# Editing a minibinder against a putative bacterial pre-16S rRNA nuclease

The target is a putative pre-16S rRNA nuclease from bacteria, or possibly one domain of it.

Target sequence: MRWLGLDIGQKRIGVAVSDEAEMFAFPLTVIQRTSLGADVKAVLALIAEHGVAGVVVGEPLEMSGKVGAAVLRTRVFTDALRLQYGGELIFVDERFSTVEAERVLLSADTSRARRKQVVDKVAASVILQQHLERKKA

Starting binder sequence: QLDRLFALAYRLVERLPPAERREVTRLINEGYAYYREIIDAARAAARDDGPDARPSSREARRALRAFQSLVRTLQRFLNR

The two are predicted to dock like this:
Amino acid sequence: MRWLGLDIGQKRIGVAVSDEAEMFAFPLTVIQRTSLGADVKAVLALIAEHGVAGVVVGEPLEMSGKVGAAVLRTRVFTDALRLQYGGELIFVDERFSTVEAERVLLSADTSRARRKQVVDKVAASVILQQHLERKKA
Amino acid sequence: QLDRLFALAYRLVERLPPAERREVTRLINEGYAYYREIIDAARAAARDDGPDARPSSREARRALRAFQSLVRTLQRFLNR
């Protein structure tokens, strides 16, 4: 089955998708956020387009492990999504996924603006890949 | 009900540092607007179908519980 990975930010949602064999996560797109309803519709459209049966969402705990504003932002979105999405929805600890994505991108000669756009969907793929690796265990 | 939870959420947001208050207020407003629309649509459908027809009341209750969950998450944030 295919999985969708989400990195829910303040202004953008990074999106990744898995292959059918659940082996690899690929960056897919970045949604520019406008409103909660529009953002939910955009994700539902991707779920339908790619035949997704499971969604993985990064849980952006603070490095201390405490709940912060970013977790609240994530829950506002996923609670709204859940009203219309009945499939599997799983949270993965993302405290290190953005750091890993940025580390990979800094090894390339990439502009600061381009790094922001790419980092979001790369972070989503890191989140999704962690879930796929956990399922194999 | 939704308006009572919204008022509570606003009181809780005032306890946040100013740097976080603006972002969290925006999130609360987004959630309220979204769930308010769902609940209002469910109430209109119930009136159209009469007192025995409550197919949308389940949707209204789910939306209210979702906003309540958001408020509980805010409470946990304050207690960090």
């Amino acid at each position: 089955m295919r999985w969708l990975g989400l990195d829910i930010g303040q202004k953008r949602i990074g999106v990744a998708v898995s292959d059918e064999a659940e082996m690899f996560a690929f960056p897919l797109t970045v949604i520019q956020r406008t409103s909660l309803g529009a953002d939910v519709k955009a994700v539902l459209a991707l779920i339908a387009e790619h035949g997704v049966a499971g969604v993985v969402v990064g849980e952006p705990l603070e490095m201390s492990g405490k709940v912060g504003a970013a977790v609240l932002r994530t829950r506002v979105f996923t609670d709204a999504l859940r009203l219309q999405y009945g499939g599997e929805l799983i949270f993965v600890d993302e405290r290190f996924s953005t750091v890993e994505a940025e580390r990979v991108l800094l090894s390339a000669d990439t502009s600061r603006a381009r790094r922001k756009q790419v980092v979001d969907k790369v972070a989503a793929s890191v989140i999704l890949q962690q879930h796929l690796e956990r399922k194999k265990a | 009900q939704l308006d009572r939870l919204f008022a509570l959420a606003y009181r809780l947001v005032e306890r946040l540092p100013p740097a976080e208050r603006r972002e969290v207020t925006r999130l609360i407003n987004e959630g309220y607007a979204y769930y308010r629309e769902i609940i209002d649509a469910a109430r209109a459908a119930a009136r159209d179908d009469g007192p025995d027809a409550r197919p949308s009341s389940r949707e209204a209750r789910r939306a209210l519980r979702a906003f309540q969950s958001l408020v509980r998450t805010l409470q946990r944030f304050l207690n960090r």

Every structure and outcome here is computed rather than measured, with the effect of each edit inferred from a predicted complex.

## 1. E30Y

The starting binder, the first parent sequence, has no reliable placement on the target, so E30 in its second helix has no known partners. Is E30Y worth making?

Probably not; binding is predicted to fall. With an aromatic ring replacing the acid, the placement stays uncertain, so contacts cannot explain the result.

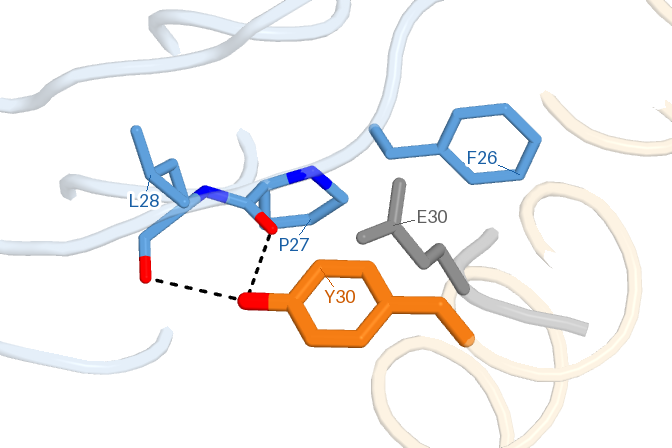
Binder edit E30Y near target F26, P27 and L28, with the old binder laid onto the new pose, the old side chain gray, the new one orange and target residues blue. Dashes in these pictures mark polar contacts in a single prediction; the text follows the consensus of the predictions, so the two can differ.

## 2. A63K

A63, in the binder's third helix, also has no established contacts. Does the A63K variant hold on to the target more tightly?

Seemingly not; its predicted grip loosens. Lysine adds length and positive charge, but the binder still finds no definite site.

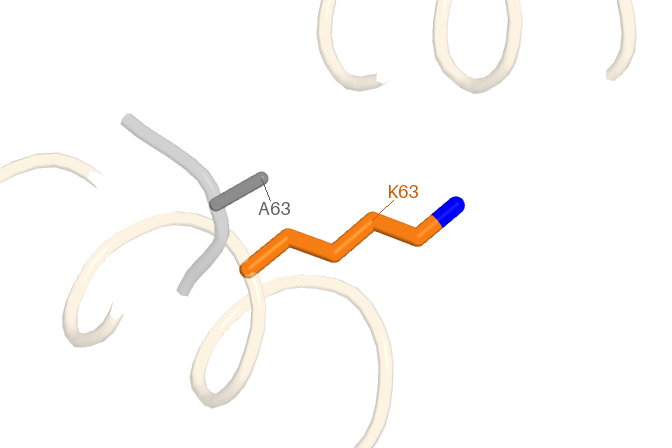
A63K, with the old binder laid onto the new pose and no target residue close enough to draw.

## 3. Y34F+R62M+L74I

Binder Y34 lies in the second helix and R62 and L74 in the third, all without known partners. Does Y34F+R62M+L74I bind less well than the parent sequence?

Yes, less well, by prediction. The edits remove a hydroxyl, remove a charge and move a side-chain branch. The complex remains unresolved, and no single edit can be blamed.

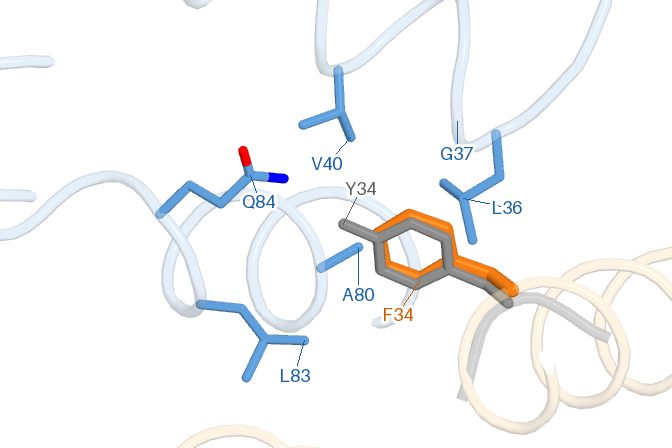
Y34F with target L36, G37, V40, A80, L83 and Q84.

## 4. Y34R

Is Y34R, which trades that same unplaced tyrosine for a flexible, positive side chain, worse at binding than the parent sequence?

Yes, it is predicted to be worse. No dependable arrangement emerges to show why.

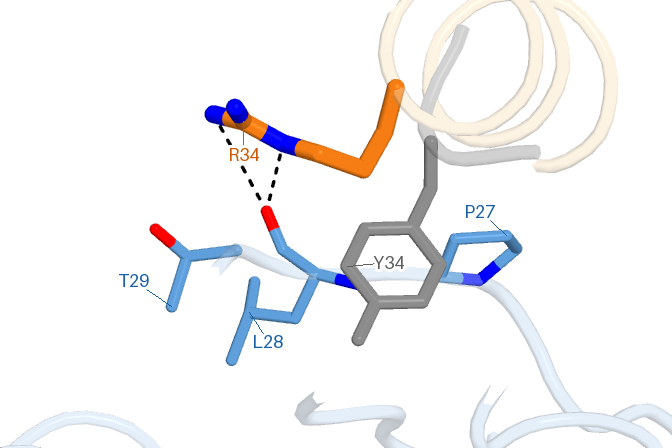
Y34R near target P27, L28 and T29, with the old binder laid onto the new pose.

## 5. E23Q+Y35I+T73W

Binder E23 and Y35 sit in the second helix and T73 in the third, with no contacts that can be trusted. Is E23Q+Y35I+T73W worth trying?

Probably not; weaker binding is expected. This candidate neutralizes an acid, removes one ring and adds a larger one elsewhere. It remains unplaced, and the effects cannot be separated.

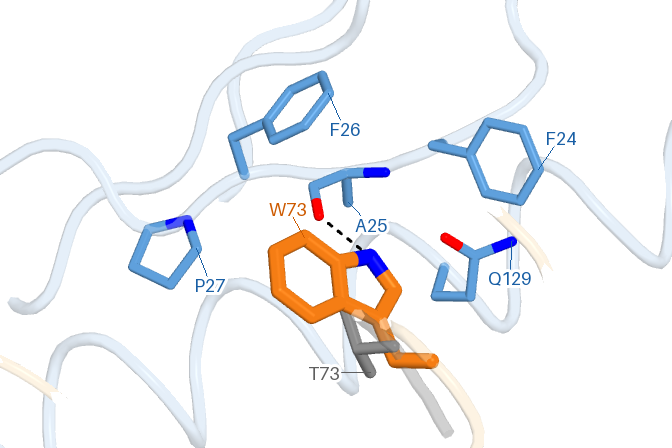
T73W near target F24, A25, F26, P27 and Q129, with the old binder laid onto the new pose.

## 6. Y35W

Does Y35W, which enlarges the ring at a binder position still without known partners, give a tighter hold?

Seemingly not; the modelled hold weakens. The extra aromatic surface does not settle the binder anywhere, and the cause is unclear.

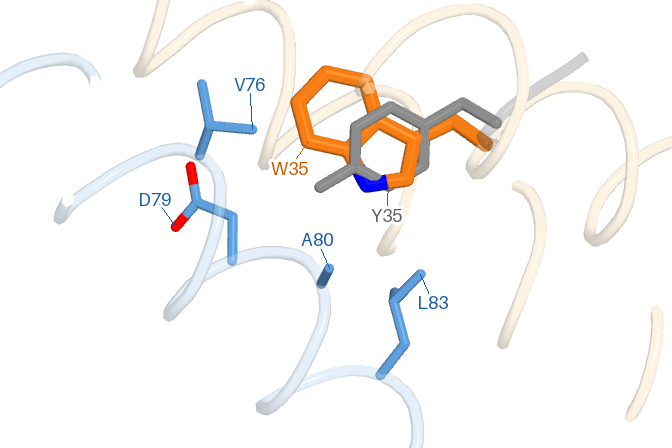
Y35W with target V76, D79, A80 and L83.

## 7. L27G

L27 is a hydrophobic residue in the binder's second helix, with no assigned contacts. Does L27G bind less well than the parent sequence?

Yes, it is predicted to bind less well, and its position stays in doubt. Glycine removes the side chain and tends to destabilize helices, and either effect could contribute.

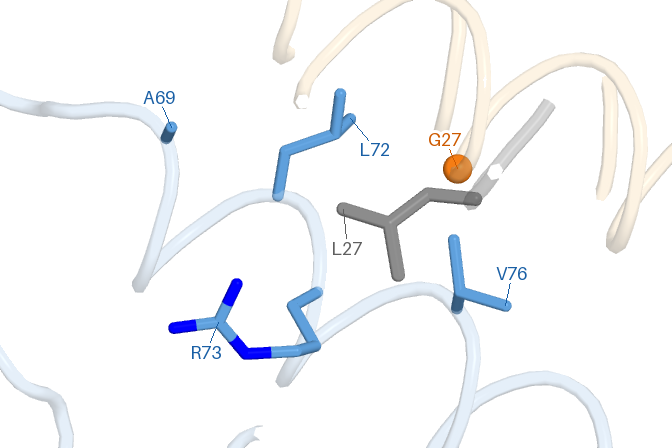
L27G with target A69, L72, R73 and V76.

## 8. E30F

Is E30F, which puts a purely hydrophobic ring in place of the binder's unplaced glutamate, worse at binding than the parent sequence?

Yes, the prediction is worse. As with tyrosine here, there is no credible interface to interpret. The starting sequence remains the parent.

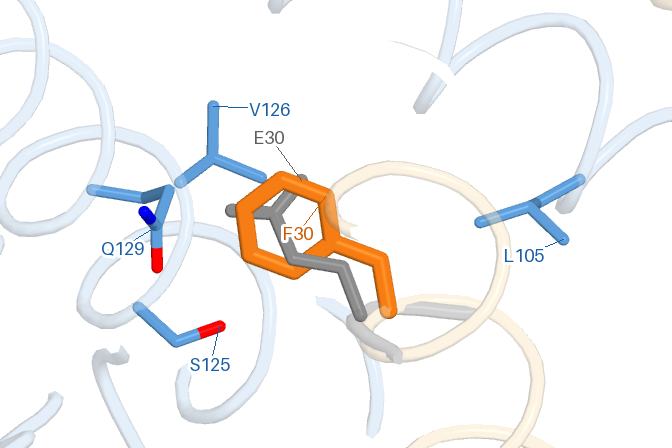
E30F near target L105, S125, V126 and Q129, with the old binder laid onto the new pose.

## 9. E20D

Binder E20, near the beginning of the second helix, has no defined partners. Is it worth shortening with E20D?

Probably, yes. A large gain in binding is predicted, and E20D becomes part of the parent sequence. The binder now takes a definite position, with its second and third helices against the target helices bearing L36 and L72.

D20 itself only grazes target A69, which hardly explains so large a change. Aspartate keeps the charge with one carbon fewer and may alter how the helix begins, so its effect could be indirect.

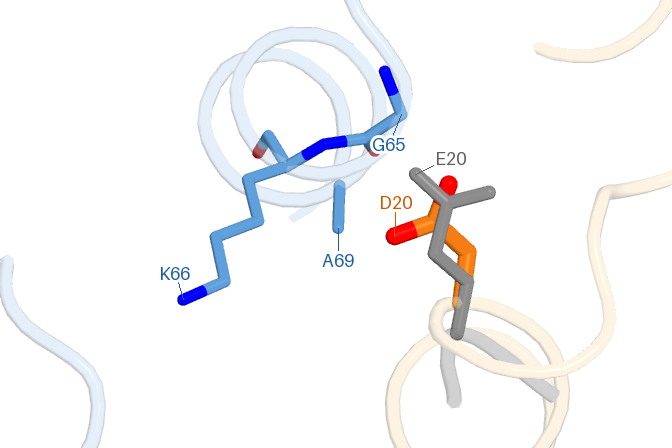
E20D with target G65, K66 and A69.

## 10. I38E

In the new parent sequence, I38 of the second helix lightly brushes target L83. Does the I38E variant hold on more tightly?

Seemingly not; its predicted grip loosens sharply. E38 makes only glancing contact with target L83 and Q84, although binder L70 gains contact with target L72. A charge beside a leucine is probably costly, and the isoleucine may also have supported the binder's own fold.

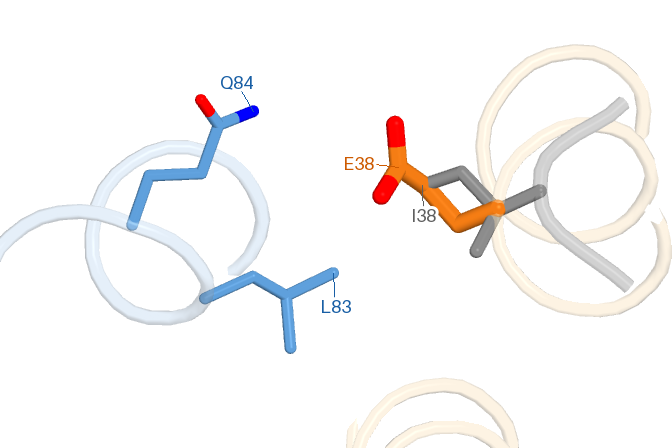
I38E with target L83 and Q84.

## 11. E59I

E59, in the binder's third helix, makes no consistent contact with the target. Does E59I bind less well than the parent sequence?

Yes, far less well in the prediction. I59 has no lasting contact either, and binder L70 again comes to rest against target L72. These contacts do not account for the drop. Possibly the glutamate helps stabilize its own arginine-rich helix.

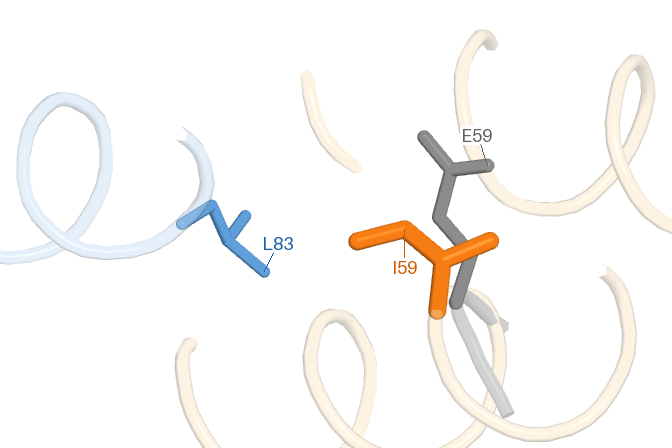
E59I with target L83.

## 12. L27Q

Binder L27 now nestles against target L72, R73 and V76. Is L27Q worse at binding than the parent sequence?

Yes, it is predicted to be much worse, and the binder loses its defined placement. Glutamine brings a polar amide to a patch formed by leucine, valine and probably the carbon stem of arginine. Together with the earlier glycine result, this suggests a need for hydrophobic bulk.

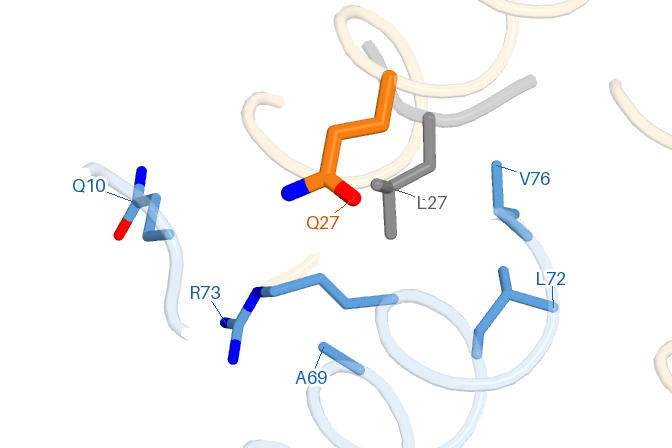
L27Q with target Q10, A69, L72, R73 and V76, the variant laid onto the earlier design's pose.

## 13. Y34I

Binder Y34 lies against target L36, G37 and A80 and forms a hydrogen bond with Q84. Is Y34I worth making?

Probably not; binding is predicted to fall steeply, and the complex becomes uncertain. Hydrophobicity alone appears insufficient. A flat ring can lie close to small residues such as glycine and alanine, whereas branched isoleucine has less reach and cannot make the hydrogen bond.

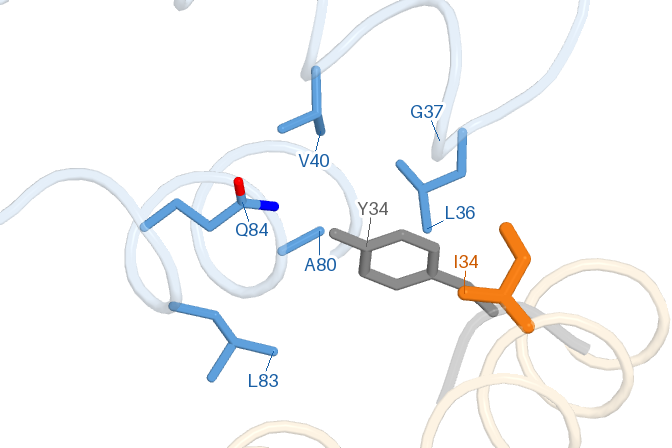
Y34I with target L36, G37, V40, A80, L83 and Q84, the variant laid onto the earlier design's pose.

## 14. A66M

A66, in the binder's third helix, just reaches target D79 and L83. Does the A66M variant grip more tightly?

Seemingly not; the computed grip is far looser. M66 does press more fully against both residues, so more contact is not necessarily better. The longer side chain may crowd the interface or keep water from the charged D79.

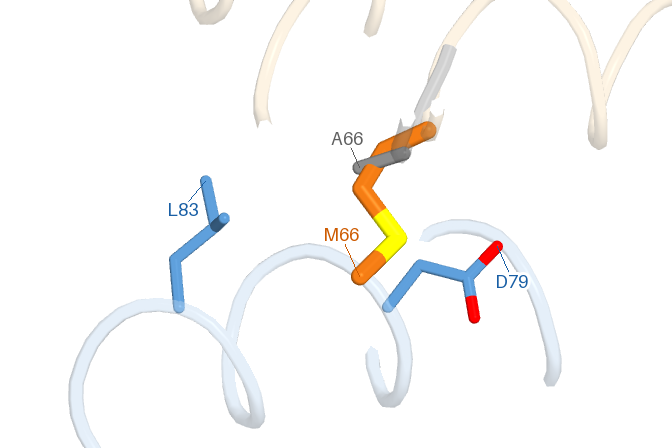
A66M with target D79 and L83.

## 15. F77M

Binder F77, late in the third helix, rests on target G68. Does F77M bind less well than the parent sequence?

No, it is predicted to bind better, and F77M joins E20D in the parent sequence. M77 spreads across target V67, G68, A69 and L72, while binder S69 gains a hydrogen bond to target D79. Flexible methionine probably follows the junction of target loop and helix more closely than a rigid ring does.

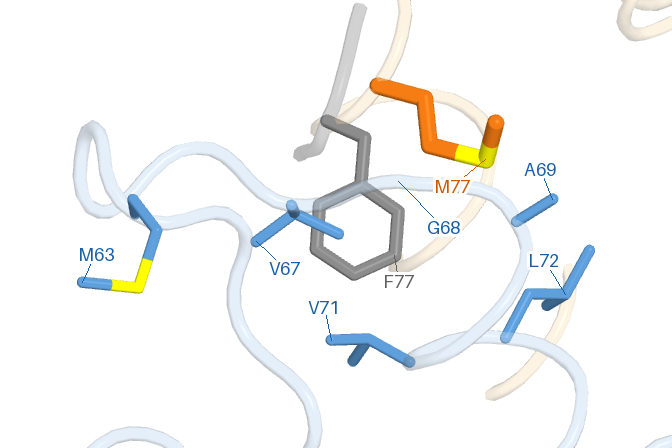
F77M with target M63, V67, G68, A69, V71 and L72.

## 16. E30R

Binder E30 leans on target L36 and hydrogen-bonds to its backbone. Is E30R worse at binding than the parent sequence?

Yes, far worse binding is predicted, with no dependable placement left. Glutamate probably accepts a hydrogen bond from a backbone NH near the start of the target helix, a favorable spot for negative charge. Arginine cannot fill that role, nor could the rings tried earlier.

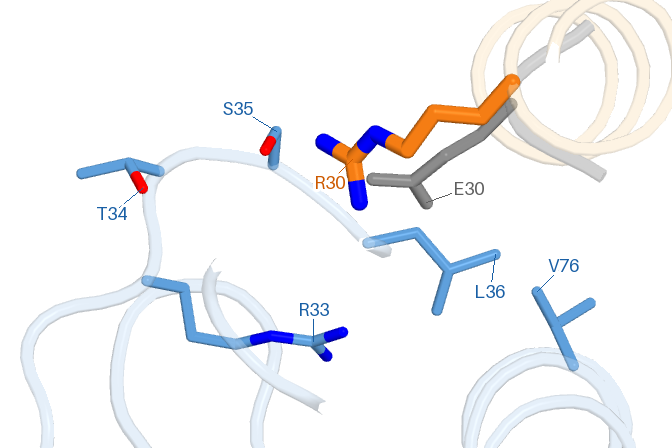
E30R with target R33, T34, S35, L36 and V76, the variant laid onto the earlier design's pose.

## 17. L27R+Y34H+T73V

Binder L27 contacts target L72 and R73, Y34 covers L36, G37 and A80 while hydrogen-bonding to Q84, and T73 meets L72. Is L27R+Y34H+T73V worth trying?

Probably not; a large loss of binding is predicted, and the binder no longer settles on the site. R27 would bring positive charge close to target R73, and H34 offers a smaller, more polar ring. Both are plausible causes, but this candidate isolates none of its edits.

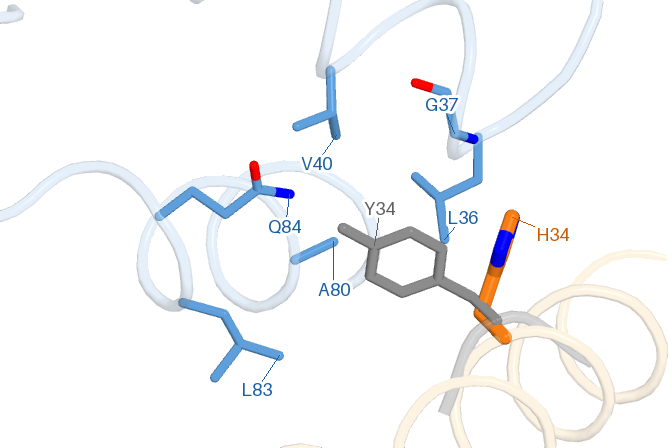
Y34H with target L36, G37, V40, A80, L83 and Q84, the variant laid onto the earlier design's pose.

## 18. E30W+S69K+R76L

Binder E30 engages target L36 and its backbone. In the third helix, S69 hydrogen-bonds to target D79 and R76 skims target V67. Does E30W+S69K+R76L hold on more tightly?

Seemingly not; its predicted hold weakens. W30 shifts to target R33, T34 and S35, hydrogen-bonding to the T34 backbone. K69 only brushes D79, L76 sits against V67, and binder R26 is no longer near the similarly charged target R73. Losing the hydrogen bonds to L36 and D79 may outweigh these gains, though the edits' shares are unknown.

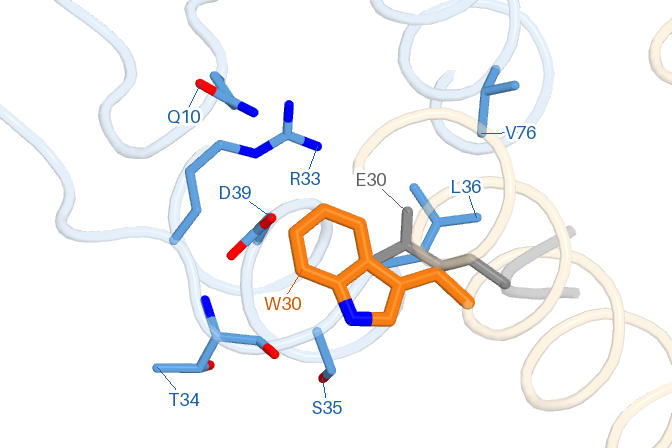
E30W with target Q10, R33, T34, S35, L36, D39 and V76.

## 19. G31A+T73V+R80Q

Binder G31, in the second helix, makes faint contact with target L36, T73 rests on target L72, and the terminal R80 grazes target K66. Does G31A+T73V+R80Q bind less well than the parent sequence?

No, better binding is predicted, and all three edits are kept. A31 meets target V76, V73 stays against L72, and Q80 lies along K66 and V67, hydrogen-bonding to the V67 backbone. Meanwhile, binder S69 loses its bond to D79, and M77 withdraws from A69 and L72.

Alanine may steady the helix, valine suits a leucine neighbor, and glutamine removes a positive charge beside a lysine. None can take sole credit, especially as T73V also appeared in the much weaker prediction for candidate 17.

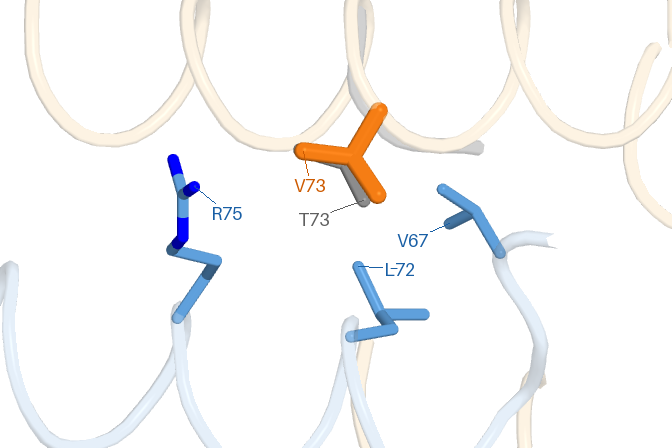
T73V with target V67, L72 and R75.

## What does this target want from a binder?

The best design overall is E20D+G31A+T73V+F77M+R80Q. It has a confidently modelled interface and is predicted to bind far better than the start.

Final binder sequence: QLDRLFALAYRLVERLPPADRREVTRLINEAYAYYREIIDAARAAARDDGPDARPSSREARRALRAFQSLVRVLQRMLNQ

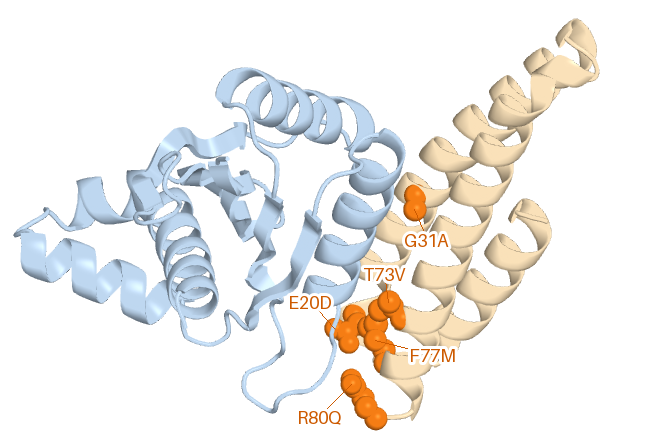
The final complex, with the target pale blue, the binder pale orange and side chains that differ from the start shown as orange spheres.

The predictions favor hydrophobic cover for the target helix running from A69 to Q84. Binder V24, L27, L70 and V73 gather around target L72, with L70 and the small A31 meeting V76. Further along, binder Y34 spans target L36, G37 and A80, and tyrosine fares better there than any replacement tried. Binder Y35 and R62 both contact target L83, with Y35 hydrogen-bonding to the backbone of A80 and R62 to that of R82 and L83.

Around this center, the predictions favor well-placed polar groups and a flexible side chain at the loop. Binder E30 bonds to the backbone of target L36, while E23 forms a salt bridge with target R73 and a hydrogen bond with Q10. At the target's K66 to G68 loop, methionine is preferred to phenylalanine at binder position 77, and neutral Q80 reaches the backbone. Aspartate at binder position 20 is strongly favored despite making little contact.

The predictions argue against glycine or polar residues at binder position 27, rings or positive charge at 30, an acid at 38, isoleucine at 59 and the bulk of methionine at 66. Binder R26 and R76 remain near target R73 and R75, respectively. These like-charge pairs may be unfavorable, but no candidate shows that removing them alone helps.